Engineer: The site on this target, a C39 bacteriocin-processing peptidase from Thiotrichales, has oily side chains on its strands and lysines around the edges. How does a small helical binder cover the first while accommodating the second?

The target sequence is MHRMLLVIFYLVLALPLSGQSEEIVFSSRTVSGVLHIESWKALRDKGVVKQDLDYSCGAASIATLLTEYYRRPTTEEEVLKLLAKGGSRASFADMQRILPQLGFKGFGLATSWEQLVSLKLPVVVYVRHRKEDHFTVLRGISDTHVSLADPSLGNRILTRQQFKDIWETRDEPGLEGKMLAVLPLGKKKKPVDKGFFAKPQPPVLPLKLLTQRRPSSPP

The starting minibinder, 65 residues long, is DDDEFDEFLEELVKAFEKFERLMKRAKKNGEASAFLANRAFDRSIKKLNKKYDKIEEREEEEEEE

Folding the sequences together gives this model.
């Protein structure tokens, strides 16, 4: 009974494969795959407000900082409404404009890597990858690695060089990258989540990632 | 503790506000002023970080005892 249902489930979904429905019996793979994907997604997205729209990465980044670090629950939608950009990507100037309405003050600055490494709080950073502008949350930094709470990709760890390749978008020495510091106005009563901002550990490849990768999807 | 961290954040706001003011003035006064503003910010952050690191050291010692 229980095994037959799993077999039927497999057969329904996979298969214009060459008429070999029996080779598609992968009840343990299907069940295991689903569990690993959901567990991996939960770890990937822990402490991250994911963006719902292509242009909403700035709003999601602000919502992540306010919700997860400052413990002031804030949704991406609330931030988008304040930004009022009508489908355009927000700038750091736009974010600075609306942050006081949320009880914060923003400081959009160009800095060096050495200045960024010295900070003791998470910040929003501007990055460019393959000519695409993006905002993401720096939630950890060391001399060798950067930890991001990315609105699109979830939690990511980059080497220093991988991060500098996308973050150092300016040609001015000592001011190669852009960031937004978000700091509370007035005295706050709720403590920050200090665990949100932590030095990155070198990644350990999860066994699930090594064993559960689907073959490349057809284009 | 939380009160000391809140004071750190307040001092950090002041450091960022000062840097913002100095960089606005440096746009009018040229590159040497921008360089000096950057160095003043670095000194402020380094000093604040030393105070923060001492607070963390005390808290770690108290937890171990």
């Amino acid at each position: 009974m229980h095994r037959m249902l799993l077999v039927i489930f497999y057969l329904v979904l996979a298969l214009p494969l060459s008429g070999q429905s029996e080779e598609i019996v992968f009840s343990s793979r299907t069940v295991s795959g689903v569990l690993h994907i959901e567990s991996w997604k939960a770890l990937r997205d822990k402490g991250v407000v994911k963006q719902d729209l292509d242009y909403s990465c700035g709003a999601a980044s602000i919502a992540t900082l306010l919700t997860e670090y400052y413990r002031r629950p804030t949704t991406e939608e609330e931030v988008l409404k304040l930004l009022a950009k009508g489908g355009s990507r927000a700038s750091f100037a736009d974010m600075q404009r609306i942050l006081p309405q949320l009880g914060f003050k923003g400081f959009g600055l160009a800095t060096s890597w050495e200045q960024l490494v010295s900070l003791k709080l998470p910040v929003v950073v501007y990055v460019r990858h393959r000519k695409e502008d993006h905002f993401t949350v720096l939630r950890g930094i060391s001399d060798t690695h950067v930890s991001l709470a990315d609105p699109s990709l979830g939690n990511r760890i980059l080497t220093r060089q991988q991060f500098k390749d996308i973050w150092e978008t300016r040609d001015e020495p000592g001011l190669e990258g852009k960031m937004l510091a978000v700091l509370p106005l007035g005295k706050k009563k709720k403590p920050v989540d200090k665990g949100f901002f932590a030095k990155p550990q070198p990644p350990v490849l999860p066994l699930k990632l090594l064993t559960q990768r689907r073959p490349s999807s057809p284009p | 503790d939380d009160d000391e961290f809140d004071e750190f954040l307040e001092e950090l706001v002041k450091a960022f506000e000062k840097f913002e003011r100095l960089m606005k003035r440096a746009k009018k006064n040229g590159e040497a002023s921008a360089f000096l503003a950057n160095r003043a910010f670095d000194r402020s952050i380094k000093k604040l970080n030393k105070k923060y690191d001492k607070i963390e050291e005390r808290e770690e010692e108290e937890e171990e005892e």

Analyst: All the structures and binding effects here come from a model, with no experiment behind them. Initially, the binder's first helix lays F16 on the target's strands and F5 against target V192 and K194. Its second helix hydrogen-bonds to target Q115 and S118.

Engineer: If F16N and N38R are made in the binder, does binding suffer?

Analyst: Yes, severely, by prediction. Binder F16 starts among target F107, L109, M179, A181 and L183, while binder N38 hydrogen-bonds to target Q115. The variant has no reliable placement. A small polar amide probably suits that oily patch poorly, though the arginine may contribute.

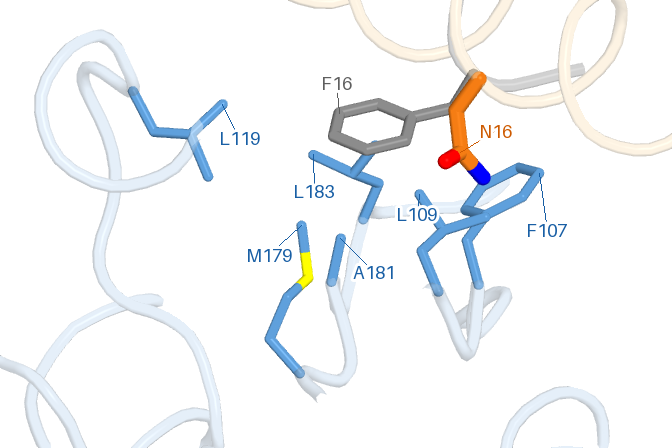
F16N, laid onto the earlier pose near target F107, L109 and L183, with the old side chain gray, the new one orange and target residues blue. The close-ups each come from a single predicted structure, whose polar contacts are dashed; a bond that most other predictions lack is treated as absent in the text.

Engineer: Do L9K and N49F tend to improve or spoil binding?

Analyst: They spoil it badly in the model. Binder L9 grazes a largely nonpolar area including target L183 and V192, whereas lysine only brushes target P184 and K188. Binder F49 rests on target L119 and K120 but gives up the hydrogen bond to target S118's backbone. Either change could be responsible.

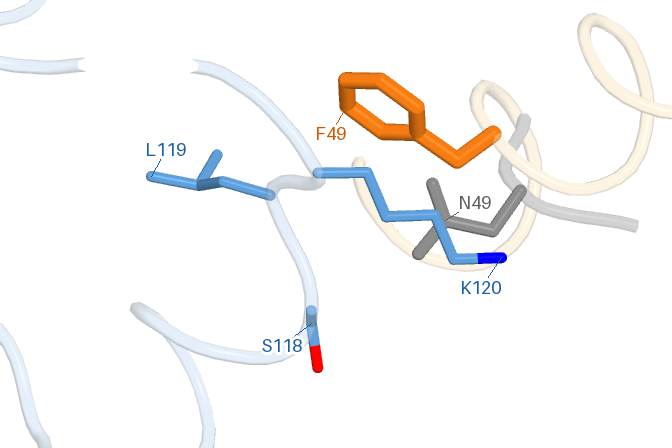
N49F beside target S118, L119 and K120.

Engineer: Do N38I and E61A weaken or strengthen the grip?

Analyst: Neither, the predicted grip is essentially unchanged. Binder position 38 trades its hydrogen bond with target Q115 for packing on target L175, perhaps an even exchange. Position 61 has no lasting contact either way. The starting design stays.

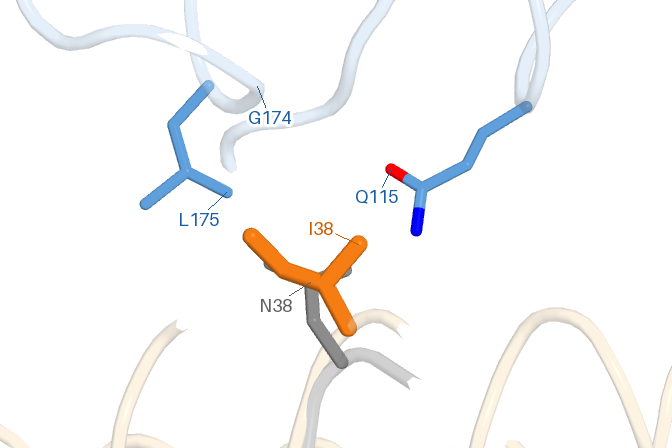
N38I near target Q115, G174 and L175.

Engineer: Claim: the variant with F5A and D6L binds better than the best design so far. Agree?

Analyst: Disagree; it is predicted to bind worse. Binder A5 loses the ring's packing on target V192 and hardly reaches target K194. Binder L6 gains target K189 and K190, but the salt bridge from binder E17 to target K105 disappears. The gains apparently fail to cover the losses.

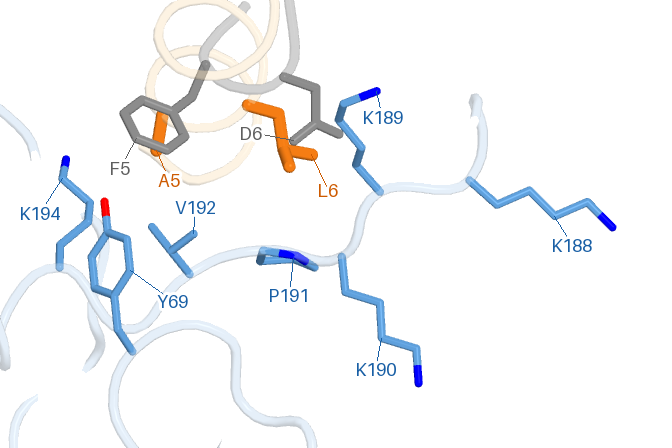
F5A and D6L along target K189, K190, V192 and K194.

Engineer: Would binding suffer with D6Y and L9E?

Analyst: Yes, it is expected to. Binder Y6 lies along target K189, K190 and P191, where aspartate only grazed target K188. Binder E9 meets target P184, and binder D2 leaves target P191. A charge in leucine's nonpolar surroundings may be costly, although tyrosine could share the blame.

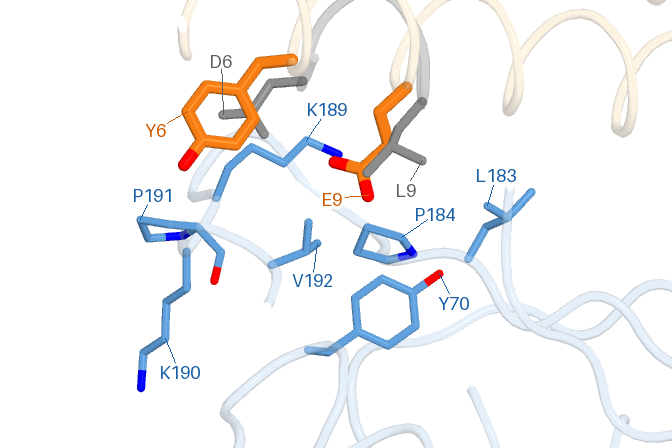
L9E and D6Y near target L183, P184, K189 and P191.

Engineer: Which way do L9D and E17W move binding?

Analyst: Sharply down, the model says, with no dependable pose. Tryptophan cannot keep binder E17's salt bridge to target K105, and aspartate again puts a charge at binder position 9. All three charged replacements there fare poorly, each with a partner change, so the pattern is only suggestive.

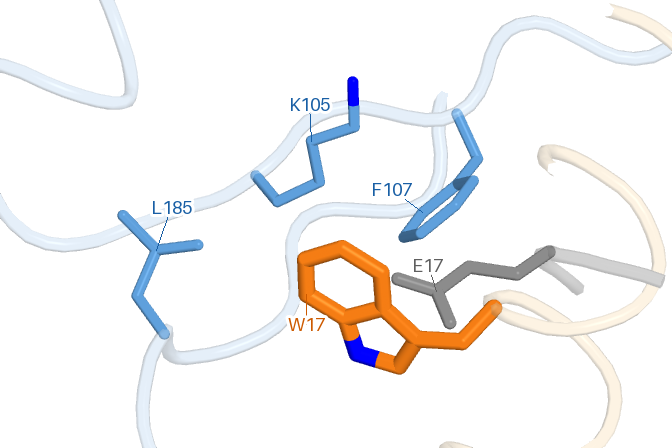
E17W beside target K105, F107 and L185.

Engineer: Is the grip weaker or stronger with D1W and D2Y?

Analyst: Weaker, as computed. Binder position 1, previously free, now sits on target V192 and K194. Position 2 keeps target P191 and adds K194, while binder F5 loses that lysine. The new rings may compete with F5, and removing acids near a lysine-rich stretch may also hurt.

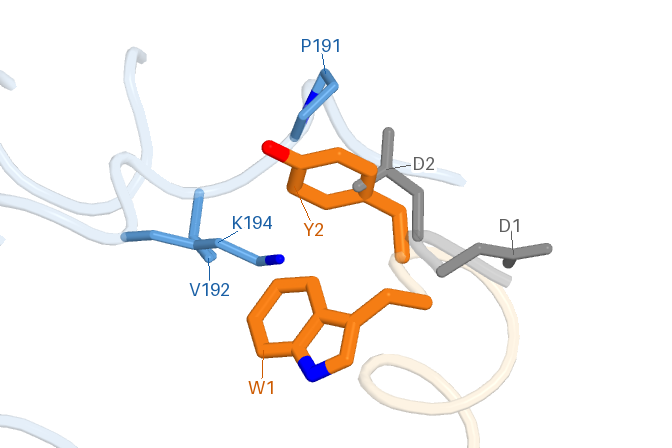
D2Y and D1W near target P191, V192 and K194.

Engineer: Claim: F19A with E20R beats the best design so far.

Analyst: Disagree; modelled binding is worse. Alanine removes binder F19's contact with target L109. Binder R20 stays on target F107 and hydrogen-bonds to target G106's backbone, but brings positive charge close to target K105. Binder D42 also loses its bond to target Q115. Lost packing and repulsion are both plausible causes.

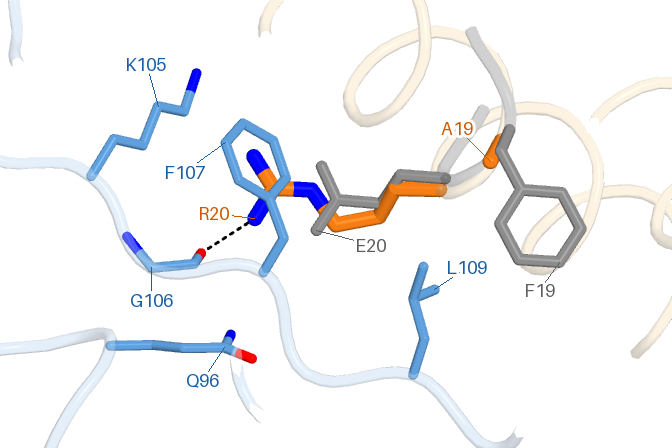
E20R and F19A near target K105, G106, F107 and L109.

Engineer: If F19Y and N38Q are made, does binding suffer?

Analyst: No, predicted binding improves, and this becomes the best design so far. Binder Y19 keeps a ring on target L109. Binder Q38, one carbon longer than asparagine, leaves target Q115 to pack on target L175 and hydrogen-bond to target G174's backbone. Isoleucine offered that packing without the bond, so having both may help, though tyrosine's share is unresolved.

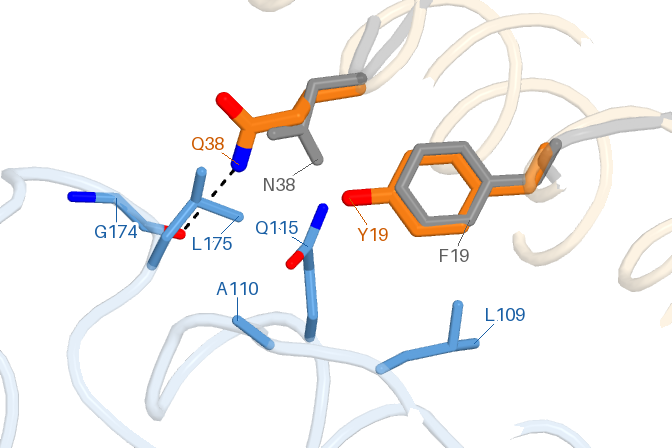
N38Q and F19Y near target L109, A110, G174 and L175.

Engineer: On that new base, do F5M and I55V improve or spoil binding?

Analyst: They tend to spoil it in the prediction. Binder M5 keeps target V192 but loses K194. Binder V55 gives up isoleucine's faint touch on that lysine, and binder E59's salt bridge to it goes too. Binder D1 forms a replacement bridge, apparently without making up the difference.

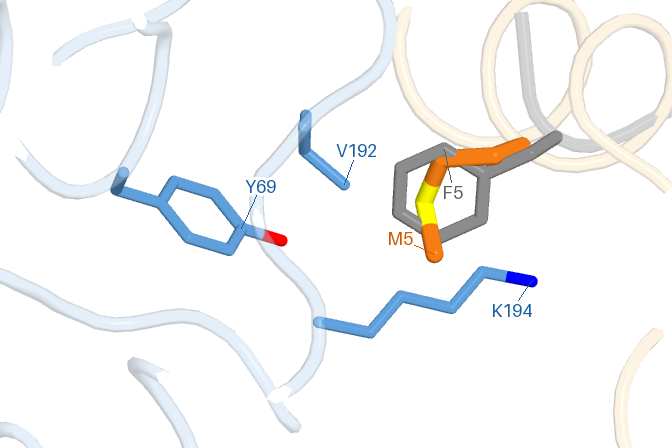
F5M near target Y69, V192 and K194.

Engineer: What do F5Q and Y52Q do to the grip?

Analyst: The model has them weakening it. Binder Q5 retains target V192 but not K194, and binder Q52 no longer rests on target K120. Rings can pack along a lysine's hydrocarbon stem, and the glutamines seem not to replace that here.

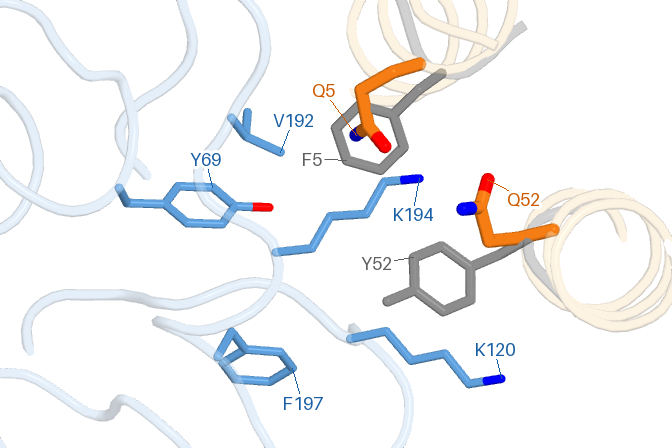
F5Q and Y52Q near target K120, V192 and K194.

Engineer: Claim: V13A with I45L binds better than the best design so far.

Analyst: Agree, by prediction, and both changes carry forward. Binder A13 still touches target L183, while binder L45 keeps target L119 and releases S118. Binder L9 takes over from L12 on target L183, binder F16 reaches target L121, and binder E20 hydrogen-bonds to target Q96. The helices may settle more snugly, and both new residues favor helices more than their beta-branched predecessors. Neither change can be credited alone.

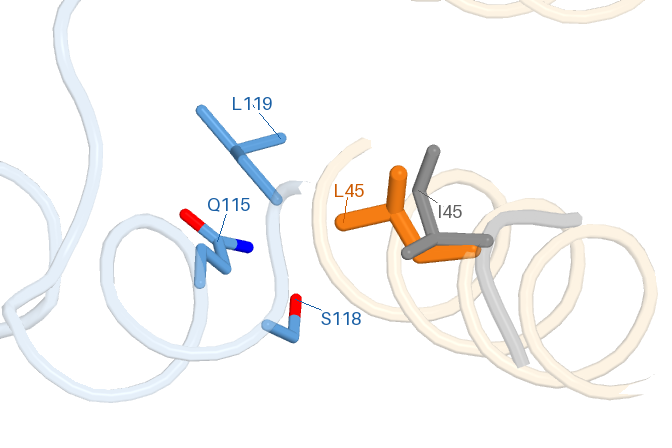
I45L beside target Q115, S118 and L119.

Engineer: Would F5K and F16N cost that design any binding?

Analyst: Yes, a great deal of its predicted binding, and no trustworthy pose remains. Binder F16 covers the strand patch plus target L119 and L121, while lysine replaces binder F5 beside the like-charged target K194. F16N is common to this collapse and the first, which implicates it without isolating it.

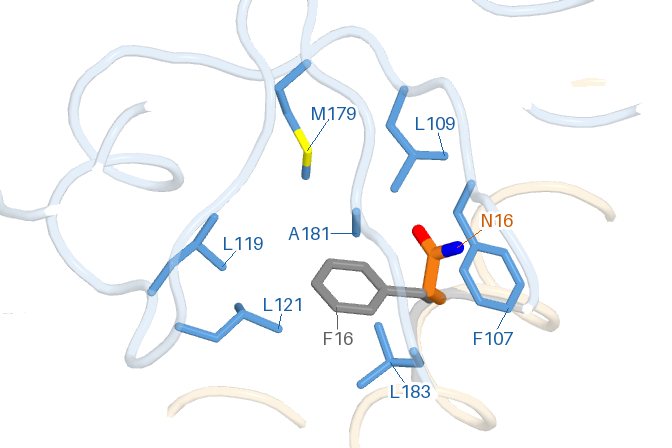
F16N, laid onto the earlier pose among target F107, L109, L121 and L183.

Engineer: Do D6I and L12W help or harm binding?

Analyst: They seem to do neither in the model, so they are not kept. Binder position 6 swaps the salt bridge it now has with target K188 for packing on target K189. Binder W12 extends from target L121 to L119 and K120, while binder L45 shifts from target L119 to S118. Contacts appear to be redistributed without net gain.

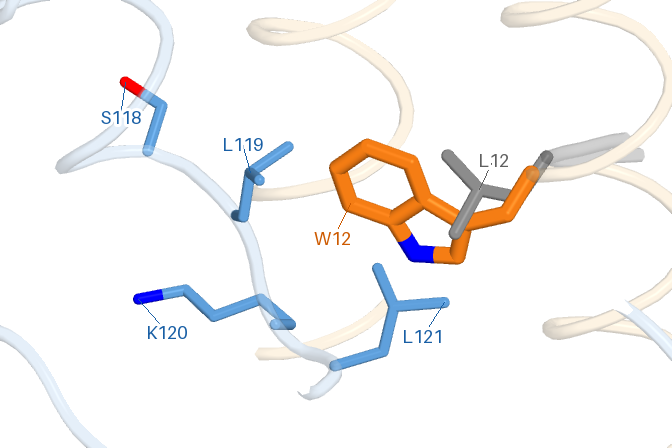
L12W against target L119, K120 and L121.

Engineer: Do F5D and F16L loosen or tighten the grip?

Analyst: Neither; the computed grip is about the same, and the best design so far stands. Binder L16 covers less than phenylalanine but holds target F107, A181 and L183, suggesting that nonpolar character matters more than a ring. Binder D5 replaces packing with a salt bridge to target K194, as binder E59 loses its own. One change could be masking the other.

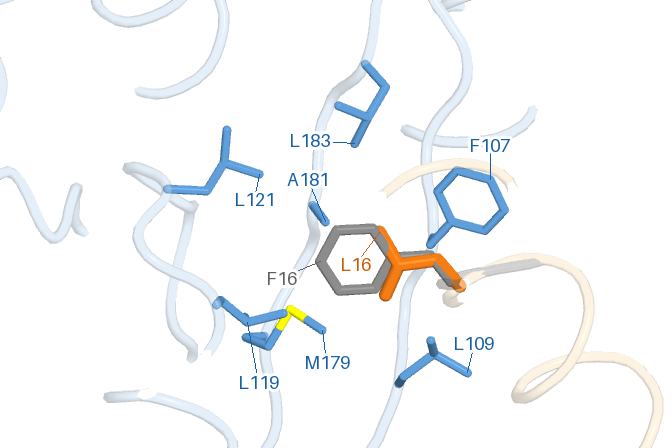
F16L among target F107, L109, A181 and L183.

Engineer: Which design is best overall?

Analyst: The one with V13A, F19Y, N38Q and I45L. It is predicted to bind far better than the start, with a confidently modelled interface in which binder Y19 also hydrogen-bonds to target A110's backbone.

Its sequence is DDDEFDEFLEELAKAFEKYERLMKRAKKNGEASAFLAQRAFDRSLKKLNKKYDKIEEREEEEEEE

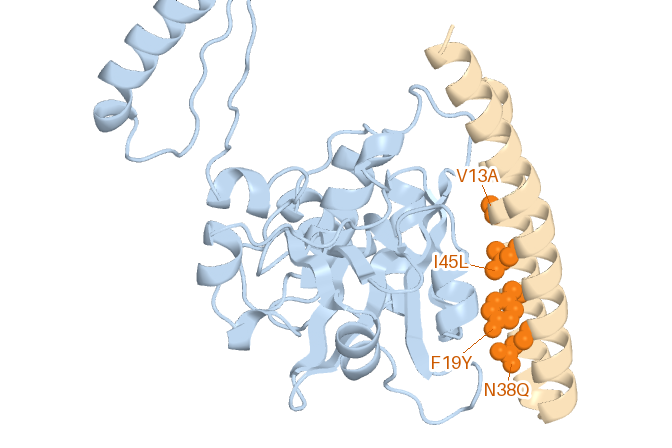
The final complex, with the target pale blue, the binder pale orange and side chains that differ from the start as orange spheres.

Engineer: So what does this target want from a binder?

Analyst: The predictions favor a nonpolar core on the target's strands: phenylalanine or possibly leucine at binder position 16, leucines at 9 and 12, and a ring at 19 over target L109. Alanine at 13 with leucine at 45 suits this arrangement.

At the edges, they favor binder Q38 by target G174 and L175, and keeping the bonds from binder D42 to target Q115, binder N49 to target S118 and binder E17 to target K105. Binder Y52 covers target K120, and position 5 seems to need to engage target K194, through phenylalanine or perhaps aspartate.

They disfavor asparagine at binder position 16, charge at 9, positive residues beside the target's lysines, and extra rings at the binder's N-terminus. Because the changes come in pairs, each single-position preference remains an inference.